# Mutations of a minibinder against a DUF6314 family protein

A methionine on a β-strand, with a second methionine beside it, marks this site on the DUF6314 family protein from Planktotalea sp. The starting design, an 83-residue minibinder, laid its first helix against this methionine and ran the following loop along the strand. All structures and binding effects described here were predicted by computation, not measured.

Target sequence: MTVSTSNFLGHWQIERTIDDVLSQSGAVFAGTASISRNIPHWIYAEVGTLTMAGSKPMMAERQYLWRPDENGFDIFFSDERFFHRLTLSGQTQAAHWCDPDQYDVIYDFTDFPQWKSTWRVTGPRKNYVMHSMFSRA

Starting binder: MKKKLTLEEILERLERILKNFRLIERLSSDPNGFKVSTSSPKEARRDLVRDLLEDSEDPEEARKLIREFFEKHREDFEKVLKT

This is the structural model for those sequences.
């Protein structure tokens, strides 16, 4: 299965769960993302609602900068610091060290245009897993 | 017949809410996290207090317990509820 970076442009529906060991609870996020061309980087922007047990839903949003090349994206924070690389190759892995925490991700593009990411974050005060599933809006 | 909460059950709900606020704070400062927003910190606290008191079998003692809990954990709640 061959997926190109241009196949990511447009709008995505997101279903996400966050399982947090430290609070022994989690959160559910539902929302949308847009990936749009821009200079010098494409813009990834998501917005949706975050819901935790016993609490009312809250609005949540985030943005990243995505720089495409032949084989995937370099992903940056909004201030242009490098975050990690997303390689378009079936199921792929990346990591980011943000002292003192380790961020590990697995991307799964095997059922594109449905795709998934799984982040595992560990550190002295962090221990959570984040599962995201993306589908066409 | 409405089920009313004991003071122990009120405290359990307060502890869950505190854990939720700590998770929000961790995610808000996290490279992999989100900017989370609420319409008003004062409205959020007022609504929480009202809901707990309405469910309580002893509202006078629940109000005292809730006040003491917020005071004990003021920094945690203010990190998330600030505008």
């Amino acid at each position: 299965m061959t997926v190109s970076t241009s196949n990511f442009l447009g709008h995505w529906q997101i279903e996400r769960t966050i399982d947090d060991v430290l609070s022994q609870s989690g959160a559910v996020f539902a929302g949308t993302a847009s990936i749009s061309r821009n200079i010098p980087h494409w813009i990834y922007a998501e917005v949706g609602t975050l819901t935790m047990a016993g609490s009312k839903p809250m609005m949540a949003e985030r943005q990243y900068l995505w720089r495409p090349d032949e084989n995937g994206f370099d992903i940056f924070f909004s201030d242009e610091r490098f975050f990690h690389r997303l390689t378009l190759s079936g199921q792929t892995q990346a990591a980011h060290w943000c002292d003192p925490d380790q961020y590990d991700v697995i991307y799964d593009f095997t059922d594109f245009p449905q795709w998934k990411s799984t982040w595992r974050v560990t550190g002295p005060r962090k221990n959570y897993v984040m599962h995201s599933m993306f589908s066409r809006a | 017949m409405k089920k009313k909460l004991t003071l122990e059950e009120i405290l359990e709900r307060l502890e869950r809410i505190l854990k939720n606020f700590r998770l929000i704070e961790r995610l808000s400062s996290d490279p992999n996290g989100f900017k989370v927003s609420t319409s008003s910190p004062k409205e959020a606290r007022r609504d929480l207090v009202r809901d707990l008191l309405e469910d309580s079998e002893d509202p006078e003692e629940a109000r005292k317990l809730i006040r003491e809990f917020f005071e004990k954990h003021r920094e945690d709640f203010e990190k998330v509820l600030k505008t």

The methionine was target M58, contacted by binder I24 and V36. Binder K35 and S37 made backbone hydrogen bonds with target E61 and M59, while binder P31 lay against target F77, C98 and Y103. Each mutant was built on the running best and compared with it. Mutations always refer to the binder.

## F34N+K35R

In the binder's loop, F34 packed against target R16, I18, F29, A60, R62 and M130, and K35 bonded through its backbone to target E61. The double mutation was predicted to impair binding. R35 kept the backbone bond, and N34 hydrogen-bonded to target R16 and E46 but no longer reached I18 or M130. Polar bonds probably could not replace the ring's packing, although neither mutation was tested alone.

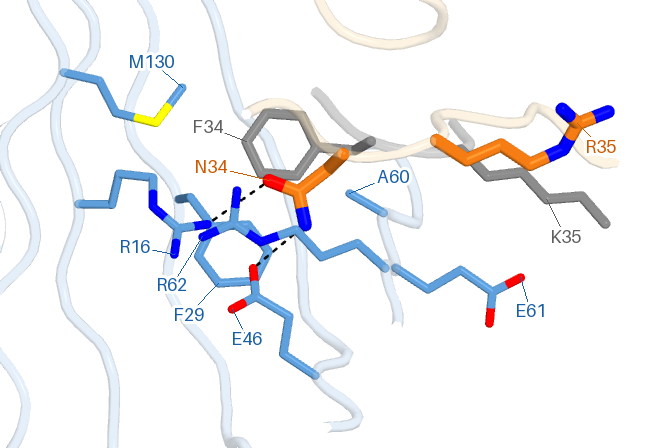
F34N+K35R near target R16, E46, E61 and M130, with old side chains gray, new ones orange and target residues blue. The close-ups each come from a single predicted structure, whose polar contacts are dashed; a bond that most other predictions lack is treated as absent in the text.

## D47Y

D47, in the second helix, only grazed target K56. Tyrosine was predicted to be tolerated, with no clear change. It made no lasting target contact, so the starting design remained the running best.

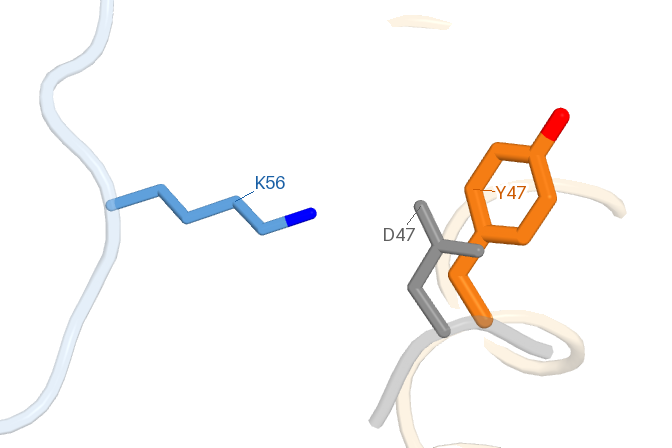
D47Y beside target K56.

## D30P+L48F

Loop residue D30 hydrogen-bonded to target Y103 and Y128 and formed a salt bridge with K126. L48, in the second helix, had no persistent target contact. The modelled interaction got stronger, and this mutant became the running best.

P30 bonded to target K126 through its backbone, and F48 brushed target G54. Binder S29 gained a hydrogen bond to target K126, and binder N32 a backbone bond to target Y64. Proline may have stiffened the loop in a useful shape, but the credit belongs to the pair.

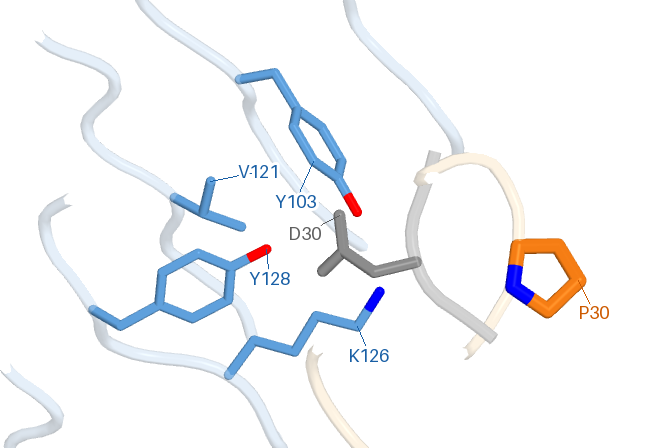
D30P among target Y103, K126 and Y128.

## L23A

L23, in the first helix, packed against target D20 and G26. Shortening it gave a predicted loss. A23 only skimmed the target, and binder N32 lost hydrogen bonds to target R62, Y64 and Y128. Leucine probably filled space that helped seat both helix and loop.

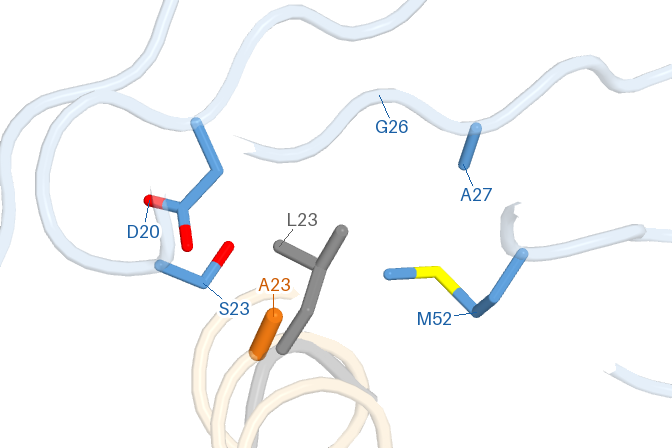
L23A near target D20, S23, G26 and M52.

## R16Q+P41A

R16, in the first helix, lightly touched target A53 and G54. P41, near the beginning of the second helix, had no stable contact. Together the mutations produced a large predicted gain and were carried forward.

Q16 packed on target A53 and hydrogen-bonded to S25, while A41 just reached target M58. Binder F21 now packed on target M58, binder S37 packed on target M59, and binder S40 bonded to the M59 backbone. Removing proline may have let the second helix settle against the strand, though the effect of glutamine was not separated.

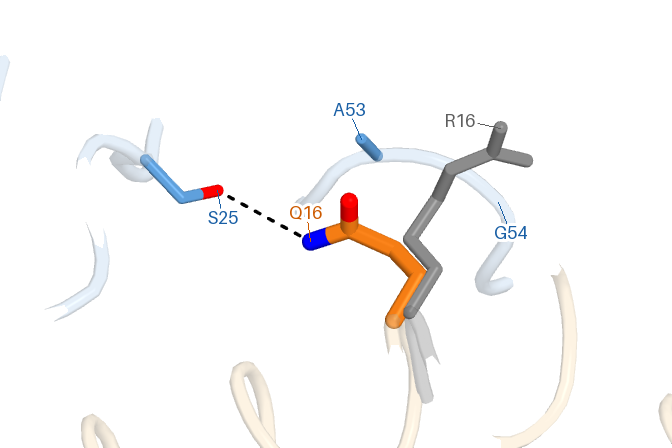
R16Q beside target S25, A53 and G54.

## N32T

Loop residue N32 made backbone bonds to target R62 and Y64, packed on Y103 and hydrogen-bonded to Y128. Threonine was favored by the calculation and joined the running best.

T32 retained the target Y64 and Y103 contacts, and binder F34 gained packing on target L50. Several hydrogen bonds disappeared, including backbone bonds from binder P30 and P31. A more compact side chain may have suited this aromatic surface, but the contacts do not clearly explain the gain.

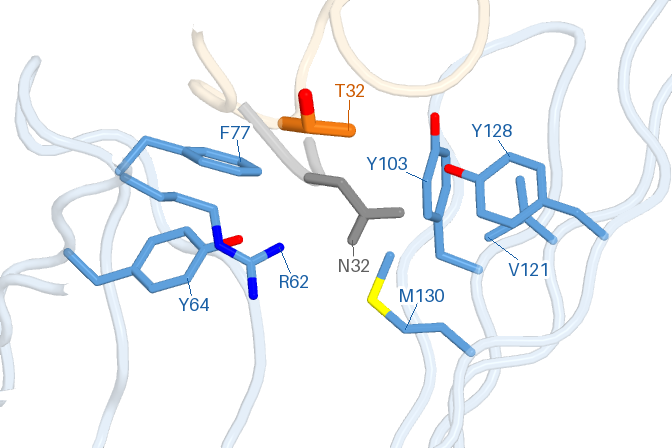
N32T among target R62, Y64, Y103 and Y128.

## R26T+G33P

R26, in the first helix, formed a salt bridge with target D20 and packed on L22 and K126. Loop residue G33 barely met target E61 and R62. Predicted binding was about the same, and the pair was not kept. T26 packed on target K126 and Y128, and P33 on target R62, Y64 and F77. Either the salt bridge mattered little or the new packing offset its loss.

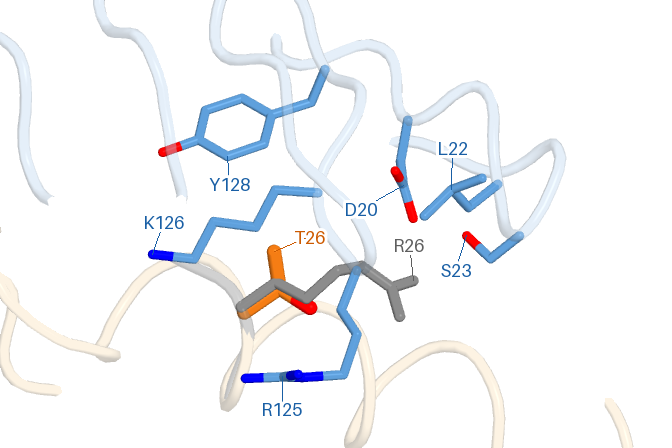
R26T near target D20, K126 and Y128.

## K19R

K19, in the first helix, rested against target S23. The calculation showed no clear preference for arginine, so lysine stayed. R19 made the same contact, as might be expected of another long, positive side chain.

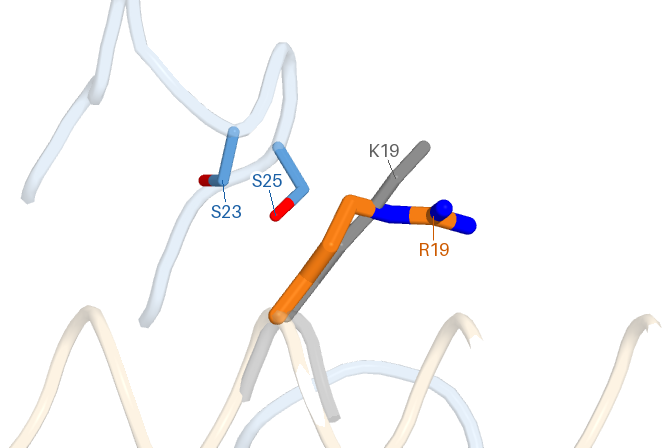
K19R beside target S23 and S25.

## K19R+R26Y

This mutant replaced both K19, on target S23, and R26, the salt-bridge partner of target D20. The combination was predicted to be severely damaging. R19 barely reached target S23. Y26 hydrogen-bonded to target D20 and the backbones of R125 and N127, and packed on D20, R125, K126 and Y128. Since K19R alone was neutral, suspicion fell on tyrosine or the combination. The added contacts offered no explanation.

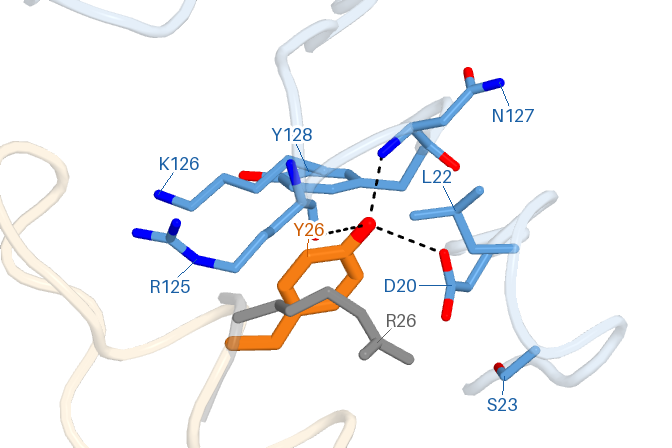
R26Y among target D20, R125, K126, N127 and Y128.

## Q16L+V36S

In the running best, Q16 of the first helix packed on target A53, and loop residue V36 on target M58. The modelled interaction became much weaker. L16 and S36 touched the target only lightly, and the packing of binder F21, S37 and S40 on target M58 and M59 disappeared. Small, polar serine probably left the methionine patch poorly covered, but Q16L may also have contributed.

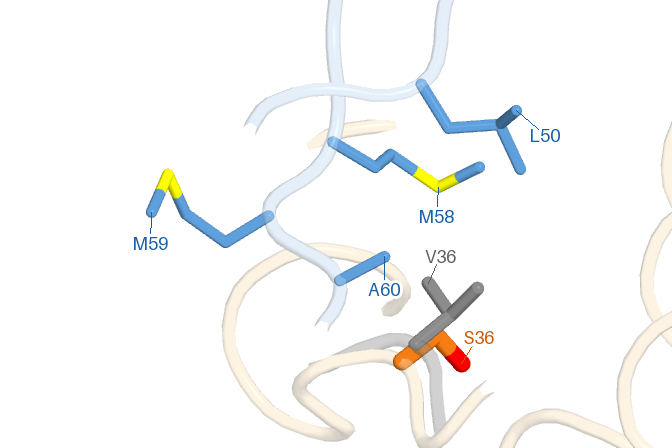
V36S near target L50, M58, M59 and A60.

## S40L

S40, in the second helix, packed on target M59 and hydrogen-bonded to its backbone. Leucine was disfavored by the calculation. It still packed on M59, but the hydrogen bond was gone, and binder F21 and A44 lost contact with target M58. A small hydroxyl side chain apparently held the helix to the strand better than a bulky hydrocarbon.

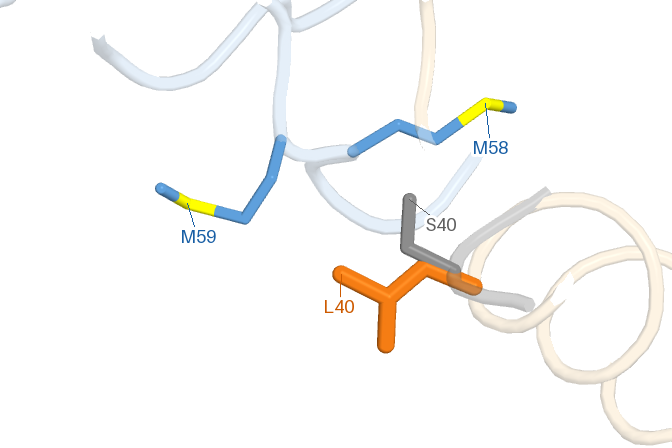
S40L beside target M58 and M59.

## K19G+L23R

Within the first helix, K19 touched target S23, and L23 packed on target I18, D20 and G26. These mutations were predicted to impair binding. G19 lost contact, whereas R23 formed a salt bridge with target D20 and bonded to the backbones of I18 and S25. Binder R26 and F34 each lost some packing. Arginine may have been a poor fit for the space leucine filled, and glycine may have loosened the helix.

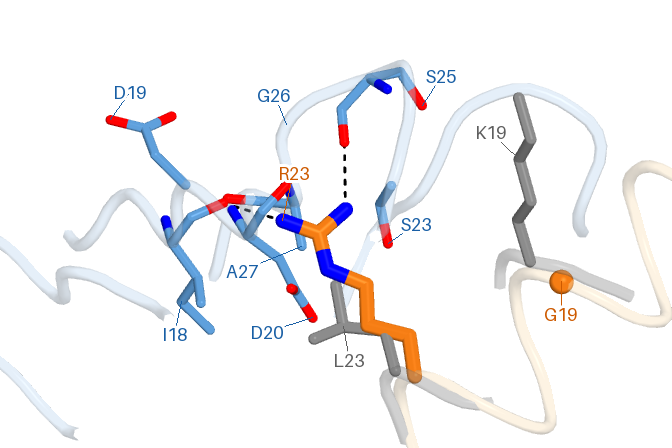
K19G+L23R near target I18, D20, S23 and S25.

## T32S+D47A

Loop residue T32 bonded through its backbone to target Y64 and packed on Y103. D47, in the second helix, now formed a salt bridge with target K56. The pair left predicted binding essentially unchanged and was not adopted. S32 kept the backbone bond without the packing, and A47 still touched target K56. Neither threonine's methyl group nor the salt bridge appeared essential.

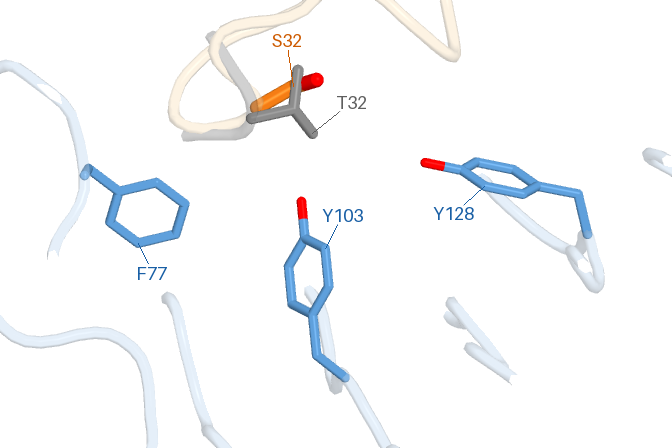
T32S near target F77, Y103 and Y128.

## R45K

R45, in the second helix, had no regular contact with the target. Lysine made no appreciable difference to the prediction and was not retained. It preserved the charge and likewise stayed off the interface.

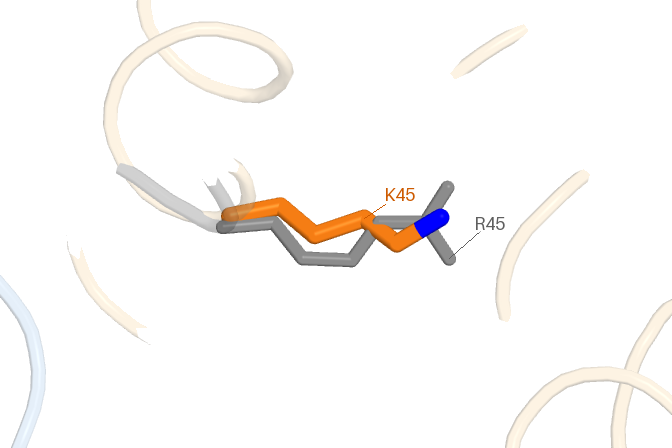
R45K, with no target residue close enough to be drawn.

## K19A

Here the first helix's K19, lying against target S23, was cut back to alanine. This was predicted to be tolerated without a gain, so the running best stood. A19 only brushed target S23 and S25, suggesting that lysine's contact contributed little.

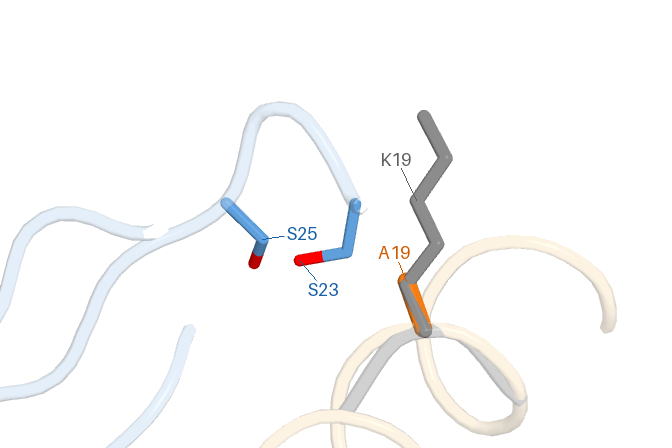
K19A beside target S23 and S25.

## D47E

Glutamate lengthened D47, the second helix's salt-bridge partner for target K56. The modelled interaction held about level, and aspartate stayed. E47 packed on target K56, while binder D51 took over the salt bridge. As with the other replacements here, the side chain seemed to matter little.

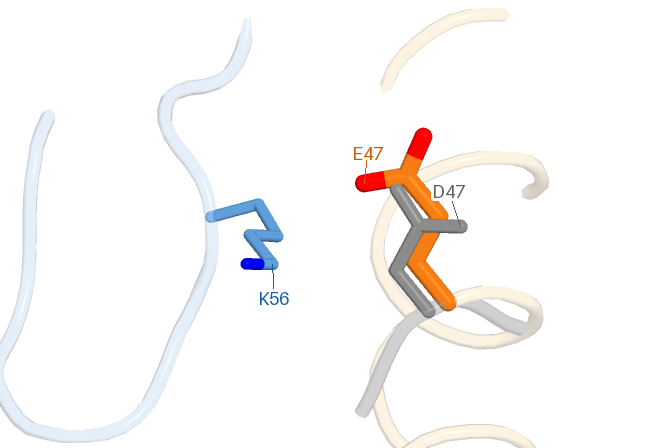
D47E beside target K56.

## I10V+H73Y

Neither I10, in the first helix, nor H73, in the third, consistently touched the target. The calculation was indifferent to the pair, which was not carried forward. Both replacements also remained away from the interface.

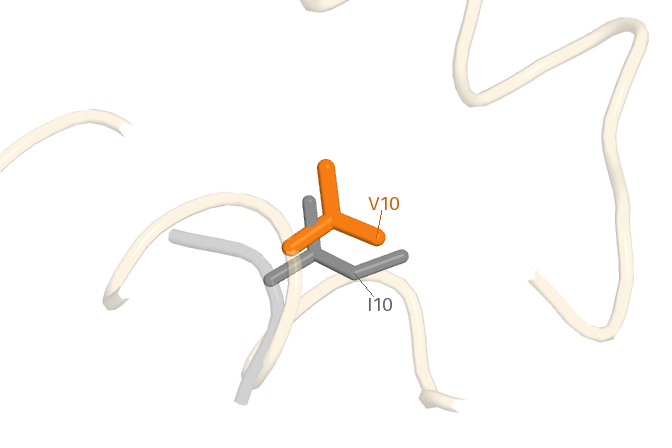
I10V, with no target residue near enough to be shown.

## R26Y

R26, which paired with target D20 and packed on L22 and K126, was changed to tyrosine alone. The result was a predicted loss, smaller than that of K19R+R26Y. Y26 hydrogen-bonded to target D20 and packed on D20, R125, K126 and Y128. The threonine mutant had also lacked the salt bridge without a net penalty, so an awkward fit of the rigid ring seemed more likely than lost charge alone.

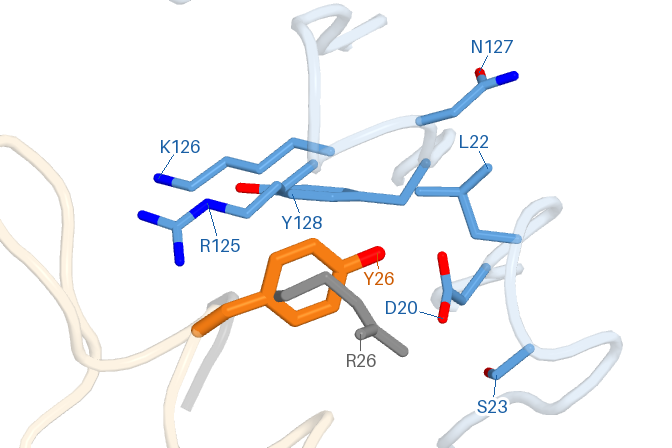
R26Y near target D20, L22, R125, K126 and Y128.

## The resulting design

The best design overall carried R16Q+D30P+N32T+P41A+L48F. It was predicted to bind far better than the start, with a confidently modelled interface.

Final binder: MKKKLTLEEILERLEQILKNFRLIERLSSPPTGFKVSTSSAKEARRDFVRDLLEDSEDPEEARKLIREFFEKHREDFEKVLKT

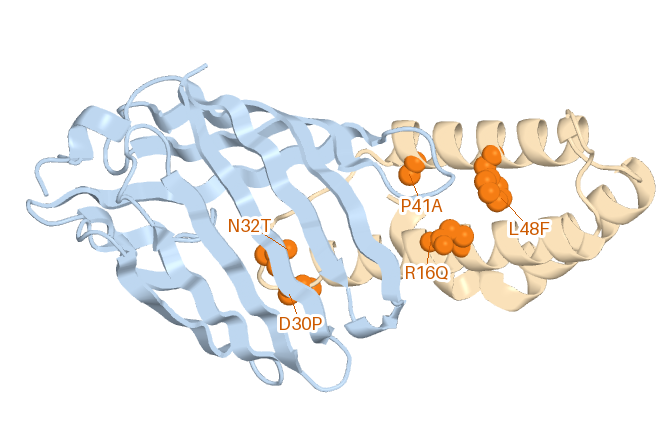
The final complex, with the target pale blue, the binder pale orange and side chains that differ from the start as orange spheres.

## What the predictions favor

The predictions favored close coverage of the target's M58–E61 strand. Binder F21, I24, V36 and A44 supplied nonpolar packing on target M58, binder K35 and S37 paired with the strand's backbone, and a small hydroxyl side chain at binder position 40 bonded to target M59. Elsewhere, the favored binder residues were leucine at 23, a compact threonine or serine at 32 and, on evidence from a double mutant, an aromatic ring at 34. Q16 with A41, and P30 with F48, were predicted to be advantageous as pairs.

The calculations argued against alanine at binder position 23, tyrosine at 26 and leucine at 40, and against the pairs that put polar residues at 23, 34 or 36. Binder positions 19 and 47 tolerated varied side chains, and the changes tried at 10, 45 and 73 were neutral. Extra hydrogen bonds and salt bridges did not reliably improve predicted binding, particularly where they displaced nonpolar packing.